The surface this antibody Fv covered on ribonuclease P protein component 1 from Haloarcula marismortui was made up mostly of beta strands and their adjoining loops, with small hydrophobic side chains lying among acidic and polar ones. All structures and binding outcomes here were computed, and none came from an experiment.

Target sequence: MPLTPETLPRHELVGLDCEVVAASNPDVIGISGTVVMETTQMLTLEGADRVWHVPKDSATFAFDLSTETVLVDGDRLVARPARRTENTGDSLWR

Starting Fv: VH: QITLKESGPTLVKPTQTLTLTCTFSGFSLTGKFMEASWIRQPPGKALEWLASINRDDDKDYNPSLKSRLTVTKDTSKNQVVLTMTNMDPVDTATYYCARQIYRLFVYWGQGTLVTVSS VL: DIQMTQSPSSLSTSVGDRVTITCRASQDIDGDLAWYQQKPGKAPKLLIYDADGRLSGVASRFSGSGSGTDFTFTISSLQPEDVATYFCQQLYKEPITFGQGTKLEIK

Residues were numbered sequentially along each chain. Each mutant was made from, and compared with, the working design, meaning the best one so far.

Light-chain Gly31→Asp ranked higher than the starting Fv and became the working design. The starting Fv had no reliable placement on the target, and the new CDR-L1 aspartate made no lasting contact, so the contacts did not explain the gain.

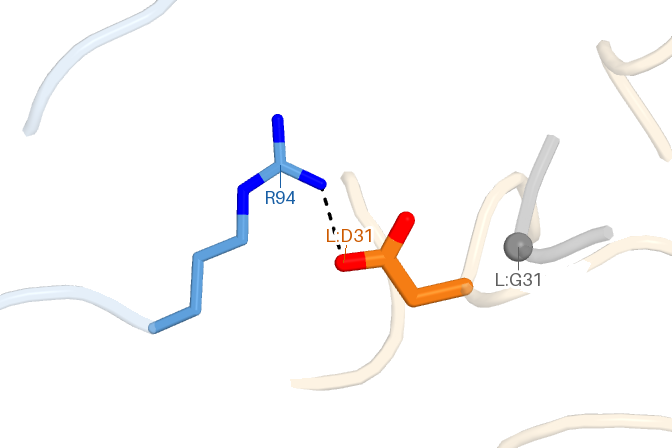
Light-chain Gly31→Asp near target Arg94, with the old side chain in gray, the new in orange and target residues in blue. Each close-up shows one of several predicted models, with close polar atoms joined by dashes; some don't hold up in repeat predictions, and the text doesn't count them.

Heavy-chain Arg99→Asn/Ile101→Phe/Val106→Ser weakened predicted binding. In CDR-H3, Arg99 had formed a salt bridge with target Glu19, Ile101 had rested against target Val21 and Leu71, and Val106 had also met Val21. The mutant could not be placed with confidence. Losing the charge, or putting bulkier and more polar groups on that aliphatic patch, could each have been responsible.

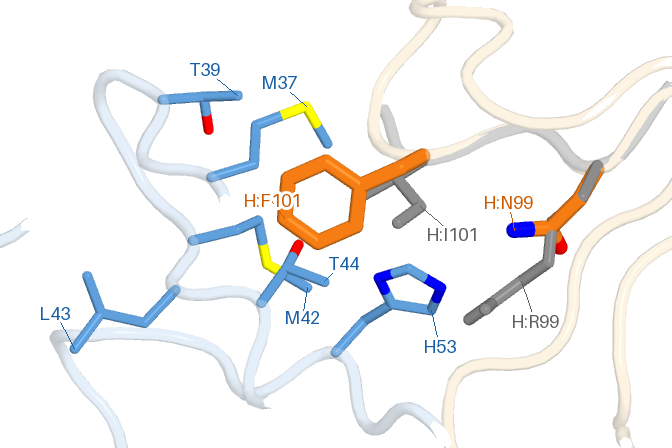
Heavy-chain Arg99→Asn/Ile101→Phe, with the old binder laid onto the new pose, near target Met37, Thr39, Met42, Leu43, Thr44 and His53.

Heavy-chain Ile101→Gly with light-chain Asp52→Trp/Ser56→Gln ranked lower, leaving the binding mode uncertain. Glycine removed the side chain that had covered target Val21 and Leu71. Light-chain Ser56, in CDR-L2, had nestled against target Ala22, Ala23 and Ala59 while hydrogen bonding to Ala59 and Thr60, an arrangement the longer glutamine may not have reproduced. Light-chain Asp52 had no regular partner.

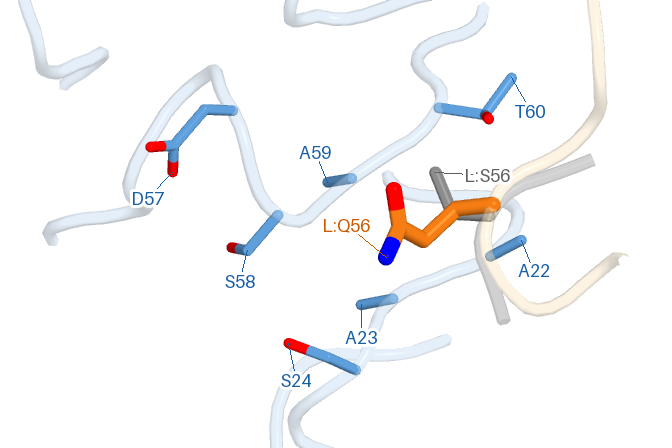
Light-chain Ser56→Gln beside target Ala22 to Ser24 and Asp57 to Thr60.

Heavy-chain Glu35→Val/Leu104→Asn with light-chain Asp32→Glu was disfavored by the calculation and gave no dependable pose. Of the original residues, only heavy-chain Leu104 had consistently touched the target, at Leu71. Replacing a leucine with a polar amide plausibly spoiled that nonpolar contact, though the other changes could have acted indirectly.

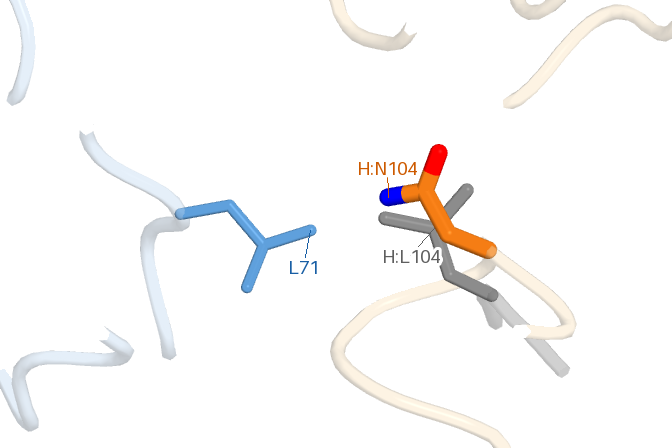
Heavy-chain Leu104→Asn next to target Leu71.

Heavy-chain Phe33→Asn, on its own, was predicted to destabilize the complex. This CDR-H1 ring had lain across target Asp17, Cys18, Glu19, Ala62, Phe63, Asp64 and Thr69, and without it no convincing pose emerged. Asparagine was probably too small and polar to cover those strands.

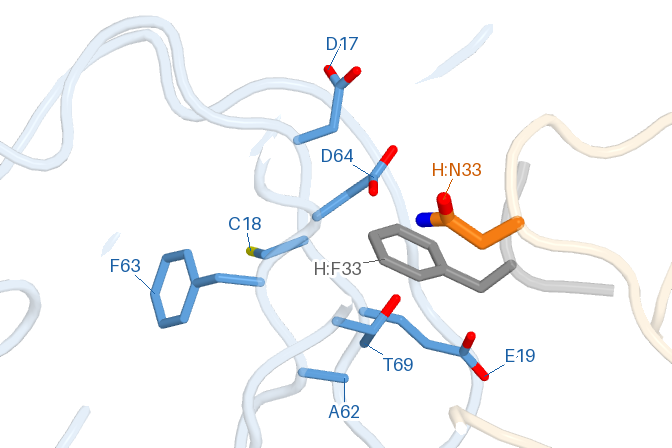
Heavy-chain Phe33→Asn among target Asp17 to Glu19, Ala62 to Asp64 and Thr69.

Heavy-chain Phe27→His/Phe33→Ile with light-chain Ser56→Phe ranked about level and was not kept. Heavy-chain Ile33 retained only target Cys18, Glu19 and Asp64. Light-chain Phe56 extended its packing to target Ser24 and Ser58, but of the serine's hydrogen bonds kept only that from its own backbone to Thr60. Heavy-chain Lys32 lost target Asp64, and heavy-chain Ile101 lost target Leu71.

New contacts may have compensated. Where heavy-chain Phe27 had grazed target Glu19, the histidine met Gly30 and Ile31. The heavy-chain N-terminus reached target Ile29 and Gly30, and heavy-chain Tyr107 hydrogen bonded to the backbone of target Val20.

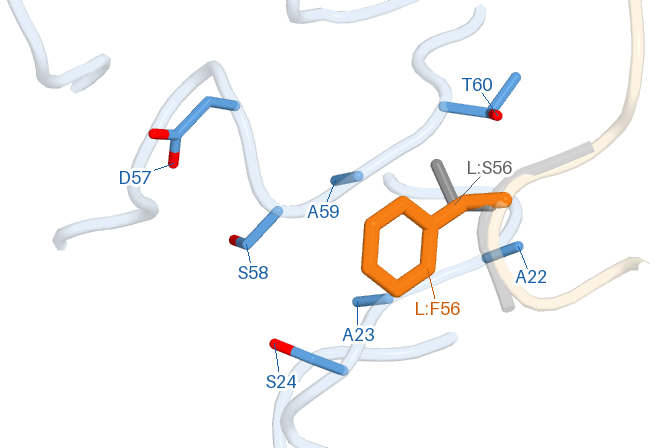
Light-chain Ser56→Phe beside target Ala22 to Ser24 and Asp57 to Thr60.

Heavy-chain Phe33→His/Leu104→Tyr with light-chain Leu55→Met was expected to hurt, and its placement was unresolved. The broadly packed phenylalanine became a smaller, more polar ring. Heavy-chain Leu104 had met target Leu71, and light-chain Leu55 had met target Ala22 and Thr60, so a poorer fit at any of these sites was possible.

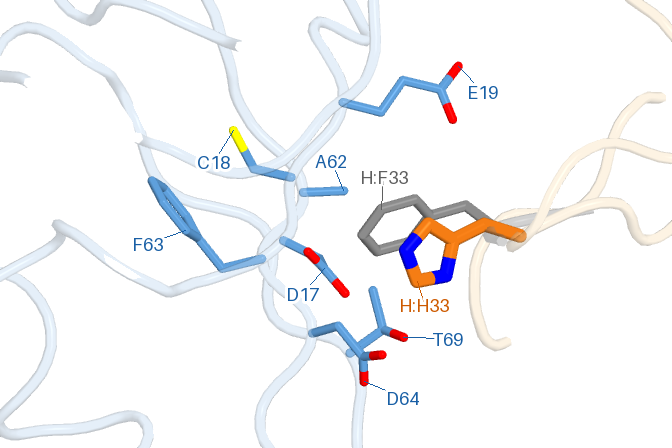
Heavy-chain Phe33→His among target Asp17 to Glu19, Ala62 to Asp64 and Thr69.

For heavy-chain Tyr107→Leu with light-chain Tyr49→Ala/Leu55→Ile, predicted binding was weaker, with no trustworthy pose. Heavy-chain Tyr107 had leaned on target Val21 and Ile29 and hydrogen bonded to the Val21 backbone. Light-chain Tyr49, a framework residue, had covered target Thr60 and Leu71 and bonded to the Asp73 backbone. Neither replacement offered tyrosine's combination of ring and hydroxyl, and isoleucine may also have fitted less well against target Ala22 and Thr60.

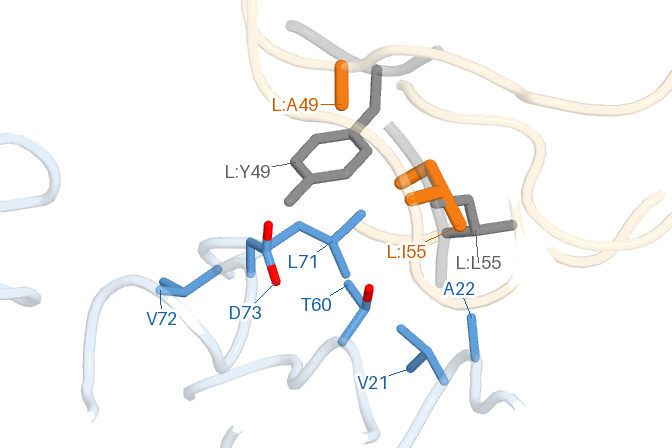
Light-chain Tyr49→Ala/Leu55→Ile with target Val21, Ala22, Thr60 and Leu71 to Asp73.

Heavy-chain Gly31→Ser/Lys32→Ile with light-chain Gly53→Thr was favored by the calculation, and all three were carried forward. Heavy-chain position 32 gave up a salt bridge to target Asp64 but now packed against Asp17 as well as Asp64. Light-chain Thr53 reached target Asp73, which glycine had not, while heavy-chain Ser31 stayed unengaged. Added packing seemed to outweigh the ion pair, which is often worth little when exposed to water.

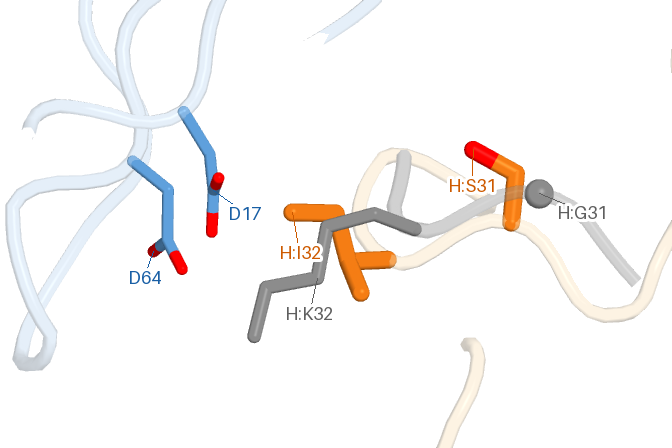
Heavy-chain Gly31→Ser/Lys32→Ile near target Asp17 and Asp64.

Heavy-chain Arg55→His/Tyr102→Ala with light-chain Lys93→Glu ranked far higher and became the working design. The contacts offered little explanation. In CDR-H2, heavy-chain His55 lost the arginine's salt bridge to target Asp64. Heavy-chain Ala102 merely brushed target Thr69 and Leu71, much as tyrosine had brushed Thr69, and light-chain position 93 had no steady partner either way. Less bulk in CDR-H3 may have let neighboring residues settle.

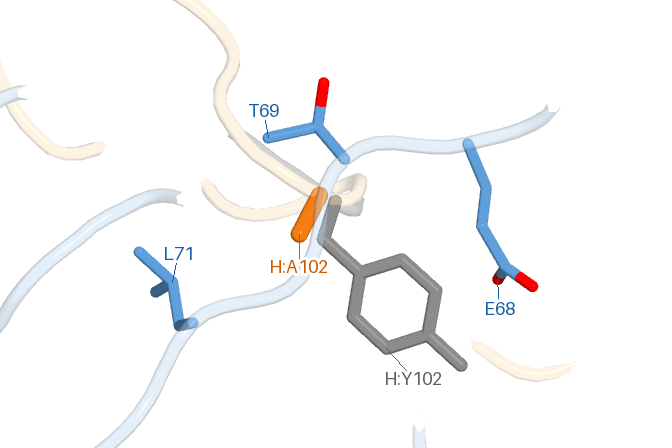
Heavy-chain Tyr102→Ala near target Glu68, Thr69 and Leu71.

Light-chain Asp31→Gly/Glu93→Lys/Ile96→Thr left predicted binding about unchanged and was set aside. None of these positions held a target contact before or after, although heavy-chain Ala102 picked up target Val70. Since two earlier changes were undone here, neither appeared essential by now, which pointed to the heavy-chain pair as the likelier source of the preceding gain.

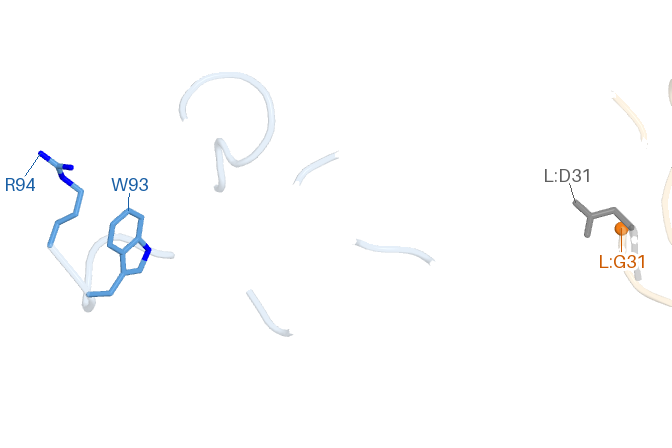
Light-chain Asp31→Gly near target Trp93 and Arg94.

Light-chain Tyr92→Asp was expected neither to help nor to hurt, and the working design stayed as it was. Neither residue at this CDR-L3 position engaged the target steadily, which probably explained why such different chemistry was tolerated.

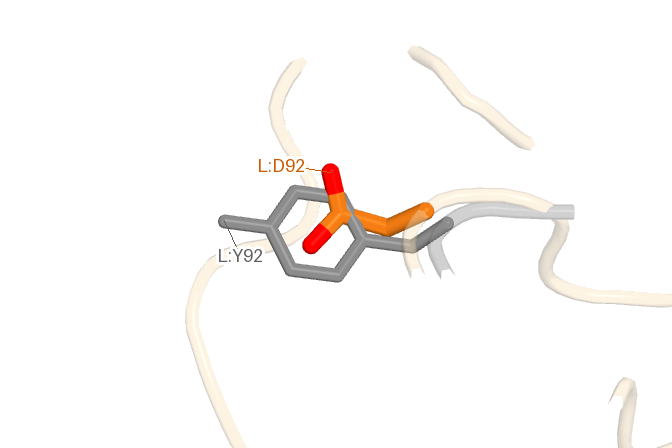
Light-chain Tyr92→Asp, with no target residue close enough to draw.

Heavy-chain Phe33→Asn, now made in the current working design, ranked far lower. The ring's spread across the strands shrank to hydrogen bonding with target Glu19, and neighboring heavy-chain Ile32 came away from target Asp17 and Asp64. The phenylalanine apparently both covered the surface and helped position its neighbor.

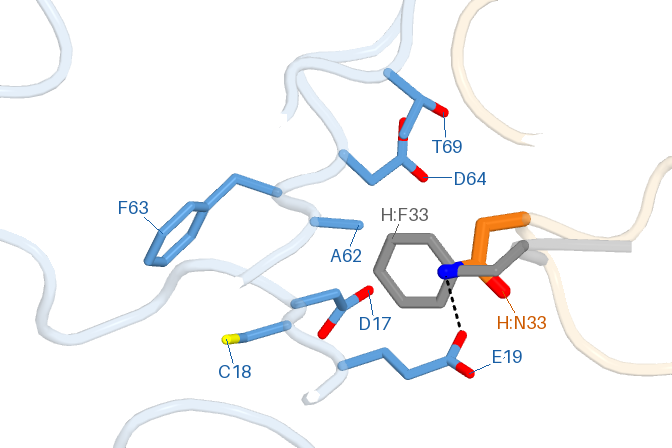
Heavy-chain Phe33→Asn with target Asp17 to Glu19, Ala62 to Asp64 and Thr69.

Heavy-chain Ala102→Gln with light-chain Asp31→Tyr/Asp52→Tyr was predicted to destabilize the complex greatly. The glutamine lay along target Thr69, Val70 and Leu71 and hydrogen bonded to that strand's backbone, and heavy-chain Ile2 gained target Gly30. However, heavy-chain Ile101 lost target Leu71, and light-chain Tyr49 lost target Thr60 and Asp73. The longer side chain may have displaced more useful contacts, though the new tyrosines, which found no steady partners, could not be excluded.

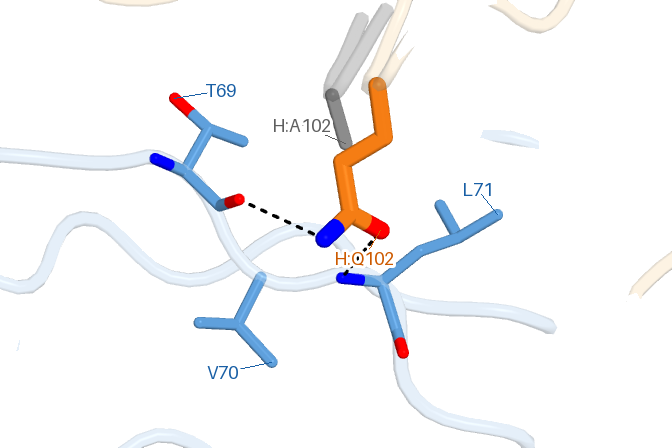
Heavy-chain Ala102→Gln along target Thr69, Val70 and Leu71.

With heavy-chain Ala102→Ser and light-chain Asp31→Trp/Leu55→Arg, predicted binding was much weaker and the pose became uncertain. Heavy-chain Ala102 had made only glancing contact and light-chain Asp31 none that lasted, whereas light-chain Leu55 had sat against target Ala22 and Thr60. A long, charged arginine there was the natural suspect, but it was not tested alone.

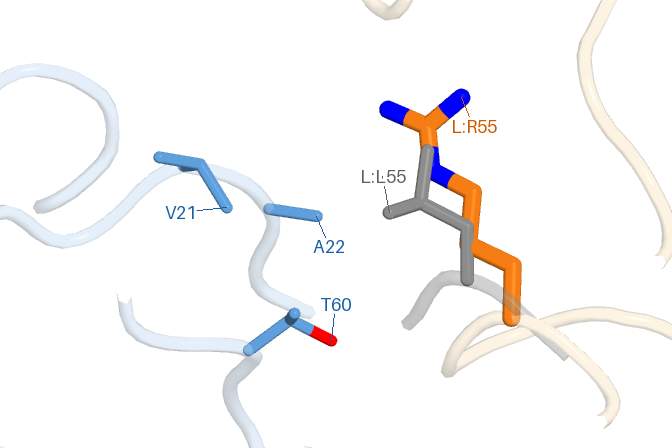
Light-chain Leu55→Arg near target Val21, Ala22 and Thr60.

Heavy-chain Phe33→Met with light-chain Asp31→Gln/Tyr49→Lys was strongly disfavored by the calculation. Methionine kept target Cys18, Glu19, Ala62 and Asp64, only part of the ring's footprint, and lysine kept only target Leu71. Heavy-chain Ile32 lost its packing, and heavy-chain Tyr107 its hydrogen bond to target Val21. The glutamine skimmed target Arg94 and the heavy-chain N-terminus reached target Asp27 and Gly30, seemingly too little to replace the aromatic rings.

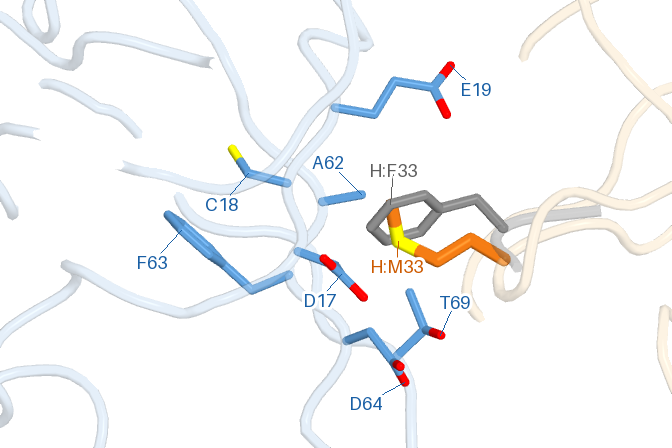
Heavy-chain Phe33→Met among target Asp17 to Glu19, Ala62 to Asp64 and Thr69.

Heavy-chain Gln100→Glu/Val106→Ile with light-chain Leu91→Gly was predicted to stabilize the complex and became the working design. Heavy-chain Val106 had by then only grazed target Val21, whereas isoleucine settled against both Val21 and Leu71. Its extra carbon plausibly filled the hydrophobic patch better. The other two positions had no steady contacts before or after, but could have influenced loop shape.

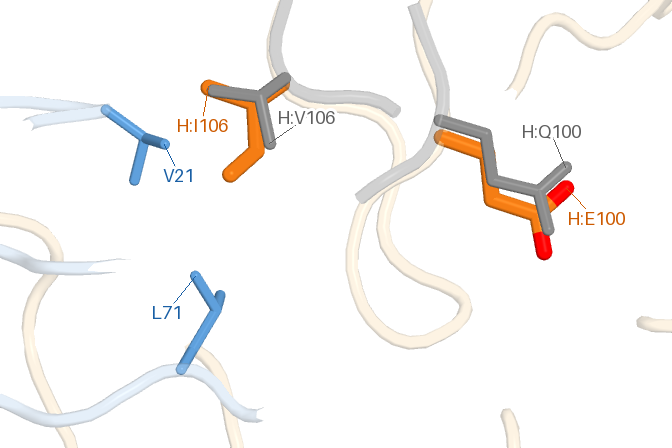
Heavy-chain Gln100→Glu/Val106→Ile with target Val21 and Leu71.

Heavy-chain Ile32→Lys with light-chain Thr53→Ser/Ile96→Phe ranked lower. Lysine replaced packing on target Asp17 and Asp64 with salt bridges to both, while serine no longer reached target Asp73. Light-chain position 96 remained unengaged, and heavy-chain Ala102 gained target Val70. Packing again seemed more useful than ion pairing here, although heavy-chain 32 and light-chain 53 were never changed separately.

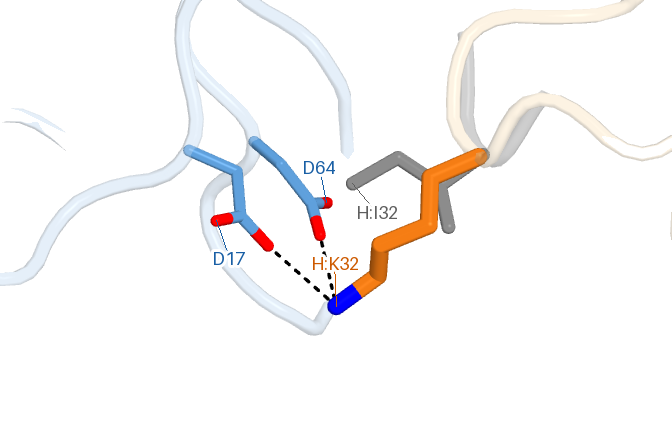
Heavy-chain Ile32→Lys near target Asp17 and Asp64.

The best design overall carried heavy-chain Gly31→Ser/Lys32→Ile/Arg55→His/Gln100→Glu/Tyr102→Ala/Val106→Ile and light-chain Gly31→Asp/Gly53→Thr/Leu91→Gly/Lys93→Glu. It ranked far higher than the start, and its interface was predicted with moderate confidence.

Final Fv: VH: QITLKESGPTLVKPTQTLTLTCTFSGFSLTSIFMEASWIRQPPGKALEWLASINHDDDKDYNPSLKSRLTVTKDTSKNQVVLTMTNMDPVDTATYYCAREIARLFIYWGQGTLVTVSS VL: DIQMTQSPSSLSTSVGDRVTITCRASQDIDDDLAWYQQKPGKAPKLLIYDADTRLSGVASRFSGSGSGTDFTFTISSLQPEDVATYFCQQGYEEPITFGQGTKLEIK

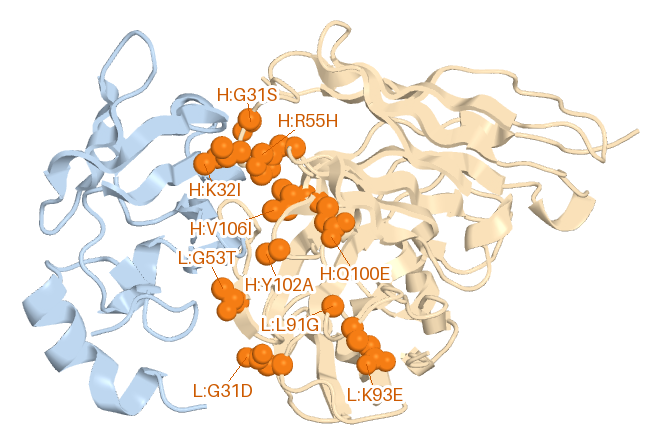
The whole final complex, with the target in pale blue, the binder in pale orange and side chains that differ from the start as orange spheres.

The predictions favored a broad hydrophobic side chain, phenylalanine in the best design, at heavy-chain 33 over the target strands around Cys18 and Phe63. This was the only interface position tested alone, so the remaining preferences were inferred from combined changes. On the heavy chain, they were isoleucines at 101 and 106 against target Val21 and Leu71, isoleucine at 32 against target Asp17 and Asp64, Arg99 paired with target Glu19, and Tyr107 bonding to the target backbone, with leucine kept at 104 and a small alanine at 102. On the light chain, they were Tyr49 for both packing and backbone hydrogen bonding, Thr53 against target Asp73, and Leu55 with a compact, hydrogen-bonding Ser56 around target Ala22 and Thr60.

The calculations disfavored a small polar residue at heavy-chain 33, along with mutants that removed the interface tyrosines or put polar, charged or bulky groups in place of the aliphatic contacts. Extra salt bridges to the target's aspartates and new hydrogen bonds did not raise the ranking when established packing was lost with them.